Substitutions in a minibinder against a KfrA domain protein

The target is the KfrA N-terminal DNA-binding domain-containing protein from Psychromonas, possibly just one domain of it.

Target sequence: MDRIILVAQQLAKEGKVPNTALIKARLPKNTPLPAIIQGLKMWQDDPNKQIDTPTEPSLTGATSQQINGSIDEIINSKIAQAIAPLKEEINSLKIQLKTLQENSTVLDK

Starting binder sequence: NFSFANLSSPEARQAALDFLDSIESGLDIRAEAFSATLNEIAREIPSAYARRVIRSERIEMRNVRRDIKTSLRETRRRIRAA

This is the structural model for those sequences.
Amino acid sequence: MDRIILVAQQLAKEGKVPNTALIKARLPKNTPLPAIIQGLKMWQDDPNKQIDTPTEPSLTGATSQQINGSIDEIINSKIAQAIAPLKEEINSLKIQLKTLQENSTVLDK
Amino acid sequence: NFSFANLSSPEARQAALDFLDSIESGLDIRAEAFSATLNEIAREIPSAYARRVIRSERIEMRNVRRDIKTSLRETRRRIRAA
Repeated sequence: MDRIILVAQQLAKEGKVPNTALIKARLPKNTPLPAIIQGLKMWQDDPNKQIDTPTEPSLTGATSQQINGSIDEIINSKIAQAIAPLKEEINSLKIQLKTLQENSTVLDK
Repeated sequence: NFSFANLSSPEARQAALDFLDSIESGLDIRAEAFSATLNEIAREIPSAYARRVIRSERIEMRNVRRDIKTSLRETRRRIRAA
């Protein structure tokens, strides 16, 4: 999967438009087309040079899919943990506002 | 802390408005901290997956912030009309 992204980057540096046919030509002939499509999509999302960056799970190889899935879970957890206290504080403000609205509604009658 | 059930007095209405101002200030501060936290993570993890998650979180927070501000505006109107 990372190899597919590298091939797409090399094609772009050569001035060519990366597509599944060009990428397939530079990979082993037994590379599954779904993996090539996924790798091309990942390259389109981030055309920069950072290949070691964790990406979406591959459609090939259980080992490769397992590693990518774990890295994505770590990224998601880091983001969720970093923003969770702020989300909870904002939710607390929302609850305080809702409490005032409910008390005010009772008085309106 | 203080009761909004007694909004018949000018003092109670003003205290409620001050409380809403406190909520809005707290929201703005925390929304800015939220954005700053996401910016730092984007620099630390240059990943297409991370960028998609961060974008989704920015959109969600923008909607939450808008909804709370709309509710604040409506609540202020009700307090001032009392």

All structures and binding outcomes here are computed predictions, not measurements.

The first mutant, N1S+A16M+T37I, outperforms the starting design in silico. Binder A16, in helix 1, only grazes target L100, whereas the longer methionine rests against it. Binder I37 keeps the threonine's contact with target A82 but is wholly nonpolar, and position 1 stays clear of the target. Added hydrophobic contact is a plausible explanation, though no single substitution can be credited. This mutant becomes the incumbent, the best design so far, on which the next is built.

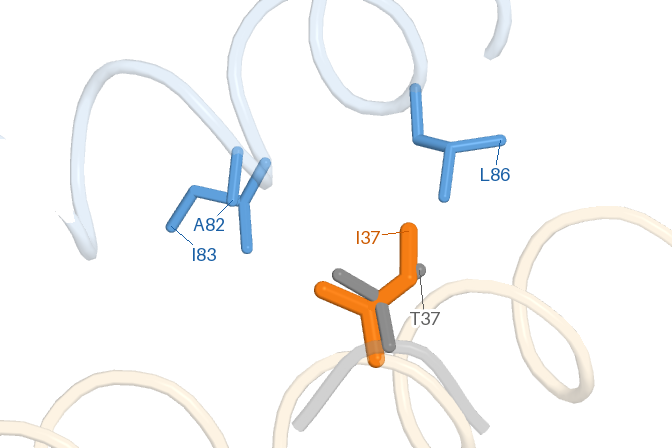
T37I near target A82, I83 and L86, with the old side chain in gray, the new one in orange and target residues in blue. Only one of the repeated predictions is pictured each time, with dashes for its possible hydrogen bonds; the discussion ignores those that don't recur across predictions.

A5Q+L27Q+S47L+Y49W is predicted to impair binding severely. The mutant cannot be placed reliably on the target, so only the old contacts offer clues. Binder L27 lies against target I90, and binder Y49, in helix 2, against target D72 and I75, while loop positions 5 and 47 are marginal. A polar glutamine facing isoleucine, or a bulkier ring at 49, could be responsible. The incumbent stays.

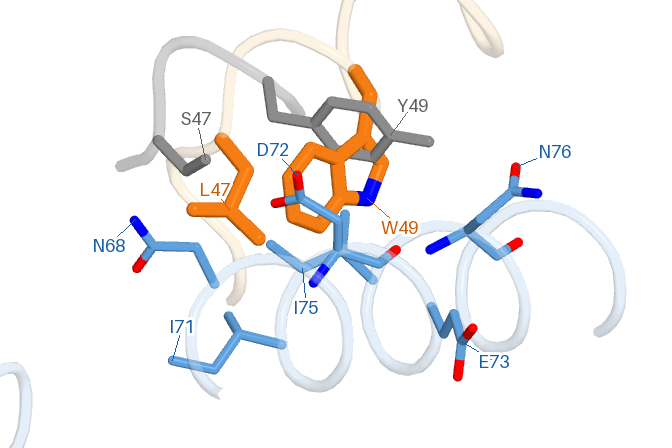
Y49W and S47L, laid onto the earlier design's pose, with target N68, I71, D72, E73, I75 and N76.

L7F+A33G+I41L is predicted to be neutral and is not kept. Binder F7 meets target L107 as the leucine did. Glycine at 33 gives up most of the contact with target L86, while binder L41 retains target I79 and adds K78. These sites may accept modest changes, or small gains and losses may cancel.

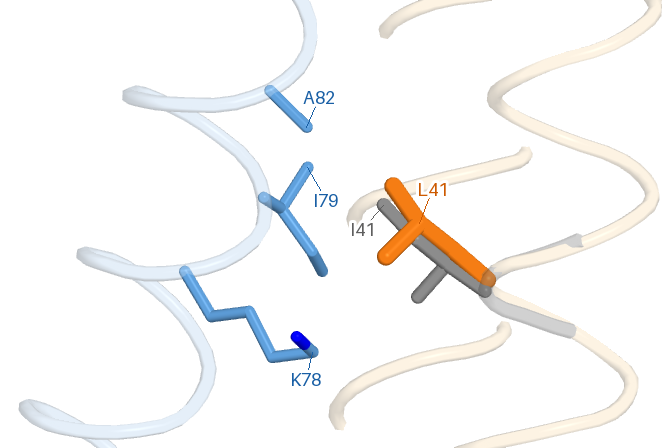
I41L with target K78, I79 and A82, the old binder laid onto the new pose.

F34M+V64W+R78Y underperforms the incumbent in silico and is dropped. Binder M34 still reaches target I83, L86 and K87. Tryptophan at 64 spreads over target K87, I90 and N91, where valine hardly reached, but binder M61 loses target I90. Tyrosine at 78 lacks the charge for the arginine's salt bridge to target D108. The lost ion pair and crowding near target I90 may outweigh the new contact.

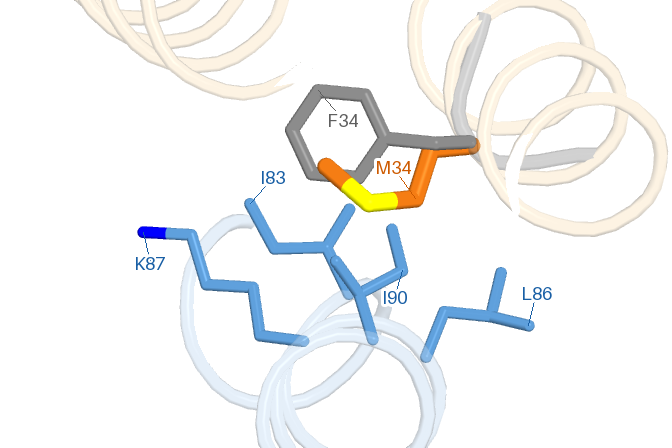
F34M with target I83, L86, K87 and I90, the old binder laid onto the new pose.

N63D makes no appreciable difference in silico. Neither asparagine nor aspartate at this helix 2 position engages the target consistently, so the new negative charge presumably has little to attract or repel there. The incumbent keeps N63.

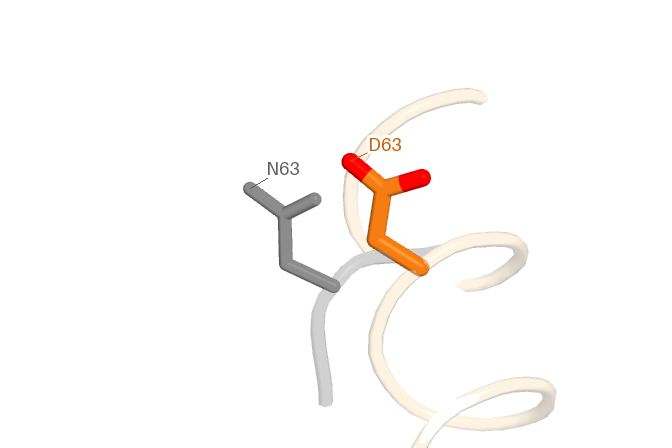
N63D, with no target residue close enough to be drawn.

F19L+I41W+I54L+E57D is predicted to be strongly deleterious and is discarded. Binder L19 keeps target L100, and binder W41 and L54 both contact target I79, with the tryptophan also reaching target K78. Aspartate at 57, one carbon shorter than glutamate, loses the salt bridge to target K87, and the bridge from binder R78 to target D108 also disappears. Leucine at 41 touched the same target residues in a neutral mutant, so the tryptophan's bulk or the lost ion pairs are reasonable suspects.

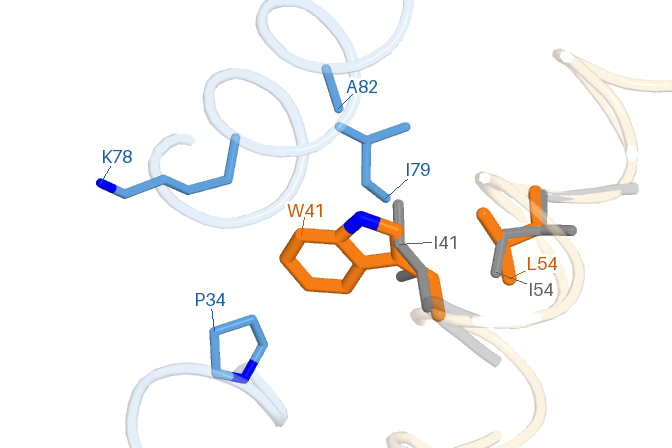
I41W and I54L with target P34, K78, I79 and A82, the old binder laid onto the new pose.

With F2L+M16A+I37T+T70S, predicted binding is essentially unchanged, and the incumbent stands. Binder positions 2 and 70 remain off the interface. The other substitutions restore starting residues: alanine at 16 again only brushes target L100, and threonine at 37 still meets target A82. That this reversal costs so little weakens the hydrophobic explanation for the first mutant, whose gain the contacts do not fully explain.

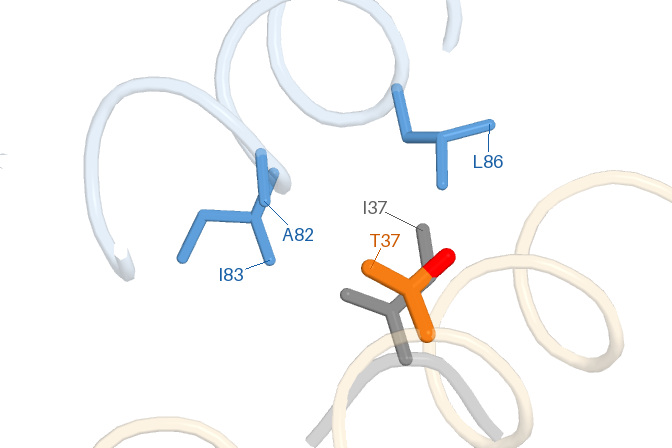
I37T with target A82, I83 and L86.

R30K+Y49K+R78H underperforms by a wide margin in silico and is rejected. No dependable complex is predicted. In the incumbent, binder R30 lies along target L86 and I90 and pairs with target E89, while binder R78 pairs with target D108. Lysine keeps the charge at 30 but lacks arginine's broad guanidinium group, and histidine is short and mostly uncharged. Lysine at 49 removes the ring covering target I75. Any of these losses could matter.

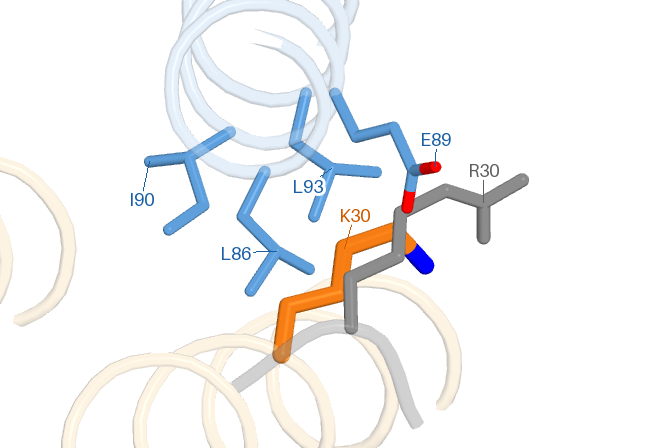
R30K with target L86, E89, I90 and L93.

S9K is predicted to improve binding and becomes the incumbent. Serine at this early helix 1 position has no lasting contact. Lysine lies against target L107 and hydrogen-bonds to its backbone, a double role that suits a long carbon chain tipped with an amine. Nearby, binder M16 gains target S104 and L107, while binder L7 loses target L107. The gain belongs to this lone substitution, probably because it secures the end of the target helix.

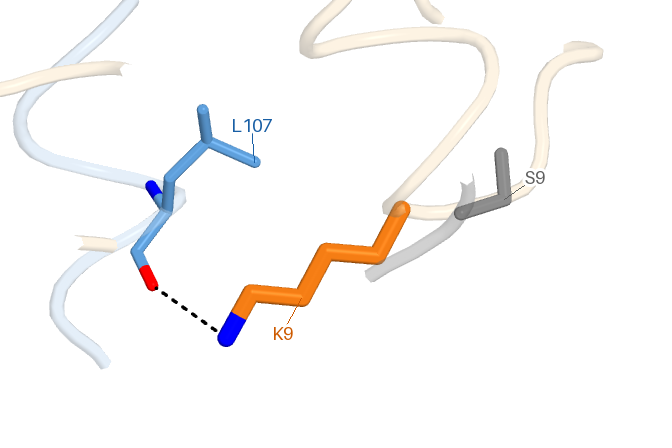
S9K with target L107.

I37V+E60G+T75I is predicted to weaken binding greatly and is not adopted. Binder V37 still meets target A82. Glycine at 60 removes a salt bridge to target K87 and may destabilize helix 2. Isoleucine at 75 contacts target L97 and Q101 but cannot make the threonine's hydrogen bond to the latter. Binder K9 also loses target L107. Extra nonpolar contact seems a poor exchange for these polar interactions.

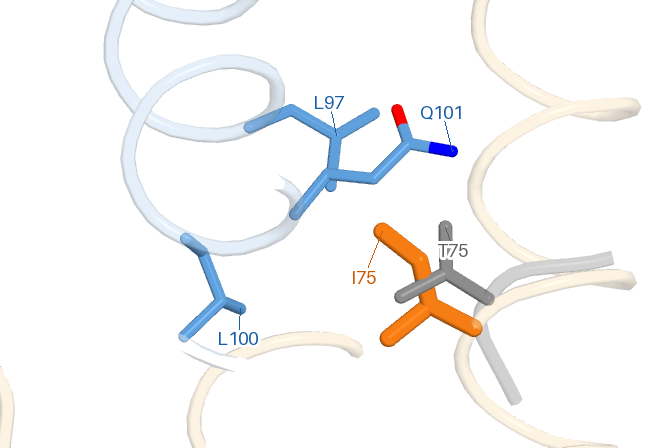
T75I with target L97, L100 and Q101.

L20A+F34M+L38K+S71T is predicted to be deleterious, leaving the incumbent in place. Alanine at 20 largely withdraws from target L100, binder M34 no longer reaches target K87, and lysine at 38 abandons the leucine's contact with target I83. Binder T71 touches target L97 in place of the serine's hydrogen bond to target Q101, and binder T75 loses its bond to that glutamine too. Thinner hydrophobic cover and an unpaired glutamine could both contribute.

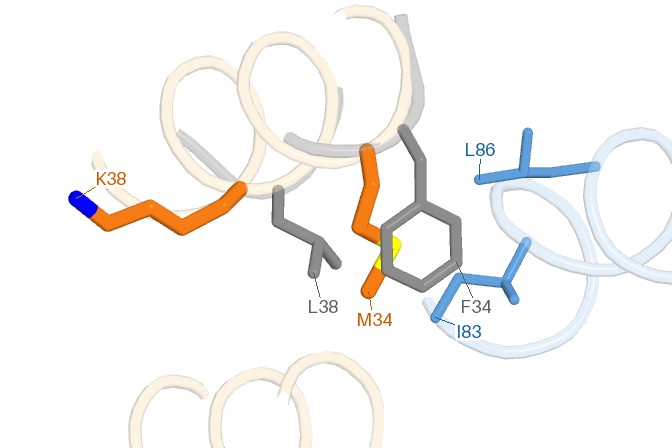
F34M and L38K with target I83 and L86, the old binder laid onto the new pose.

In silico, I23Y+F34V+I54T falls far below the incumbent and is set aside. Tyrosine at 23 keeps target L97 and trades target Q96 for L93, hydrogen-bonding to that leucine's backbone. The small valine at 34 loses target K87, while binder T54 moves closer to target I79. Binder K9 again lets go of target L107. Enlarging one helix 1 side chain while shrinking another may disturb how that helix sits.

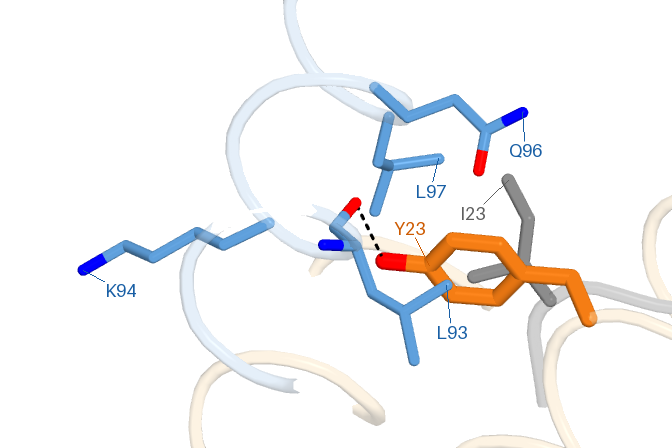
I23Y with target L93, K94, Q96 and L97.

F4Y+A31V+I59R+L72I is predicted to be beneficial and takes over as the incumbent. In the binder's opening loop, tyrosine settles against target N103, which phenylalanine only skimmed, and its hydroxyl may suit that polar neighbor. Binder M16 gains target N103 as well. Binder V31 lightly touches target I90, R59 stays off the interface, and I72 keeps the leucine's contact with target L97. Closer contact around target N103 may help, but the contributions cannot be separated.

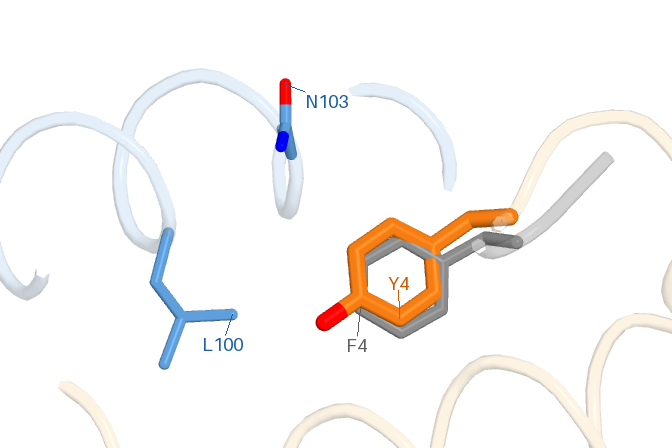
F4Y with target L100 and N103.

L20M+F34Y+I41A+M61F is predicted to impair binding heavily and is not carried forward. Binder M20 adds target L97 to L100, binder Y34 adds target L86 to I83 and K87, and binder F61 keeps target I90. However, alanine at 41 nearly loses target I79, and the salt bridge from binder E60 to target K87 breaks. The larger rings may crowd the middle of the interface while the alanine leaves a gap.

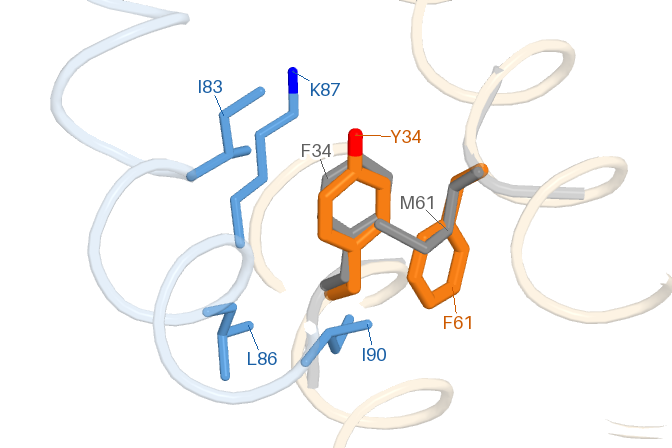
F34Y and M61F with target I83, L86, K87 and I90, the old binder laid onto the new pose.

Y4L+F19E+M61Y+I68M underperforms in silico, so the incumbent holds. Binder L4 and Y61 keep their respective contacts with target N103 and I90, and methionine at 68 reaches target L93 and K94 more fully than isoleucine did. Glutamate at 19 loses target Q96 and places a charge beside target L100, a likely penalty. The bridge from binder E60 to target K87 is also lost, as it was in the previous mutant with a ring at 61.

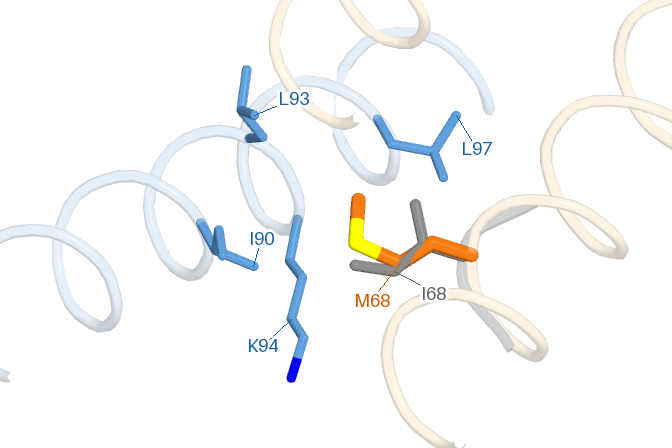
I68M with target I90, L93, K94 and L97.

M16H is predicted to be deleterious and is rejected. The flexible binder methionine spans target L100, N103, S104 and L107, whereas histidine retains only L100, and binder K9 loses its hold on target L107. Alanine at 16 was tolerated before K9 arrived, so methionine may matter more in this later setting, or a rigid polar ring may simply fit badly here.

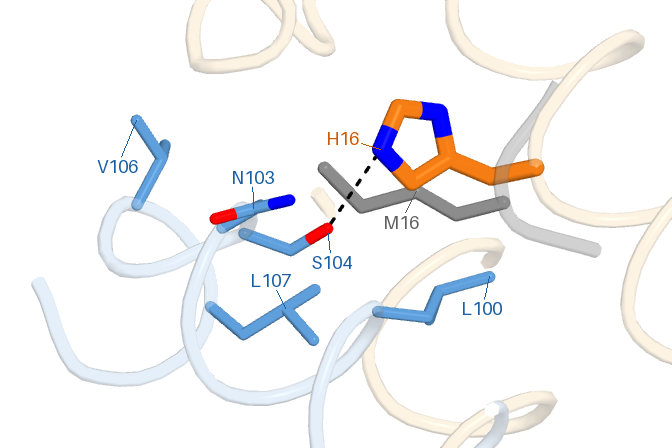
M16H with target L100, N103, S104, V106 and L107.

The best design overall carries N1S+F4Y+S9K+A16M+A31V+T37I+I59R+L72I. It greatly outperforms the starting design in silico, and its interface is predicted with confidence.

Final binder sequence: SFSYANLSKPEARQAMLDFLDSIESGLDIRVEAFSAILNEIAREIPSAYARRVIRSERREMRNVRRDIKTSIRETRRRIRAA

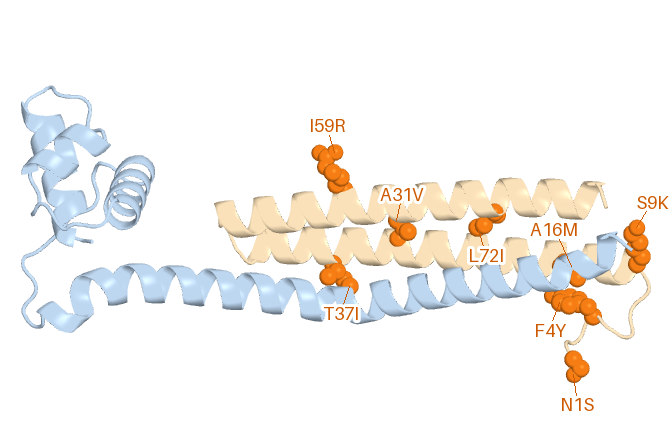
The final complex, with the target pale blue, the binder pale orange and side chains that differ from the start as orange spheres.

The predictions favor a binder whose two helices cover the hydrophobic stripe running from target I75 to L107. That means medium-sized nonpolar side chains at binder positions 20, 23, 27, 38, 41, 61 and 72, and aromatic rings at 19, 34 and 49. Every mutant that replaces binder F34 does worse, though always alongside other substitutions. Near the end of the target helix, the clearest evidence supports lysine at binder 9, and methionine over histidine at 16.

Along the stripe's edges, the predictions favor keeping matched polar partners: binder R30 with target E89, binder E44 with target K78, binder E57 and E60 with target K87, binder R78 with target D108, and binder S71 and T75 with target Q101. They disfavor mutants that break these pairs, put charges against the hydrophobic stripe, shrink binder 20 or 41 to alanine, or add bulky rings at 23, 41, 61 or 64. Most of these warnings come from combined substitutions, so they apply more firmly to the pattern than to any one residue.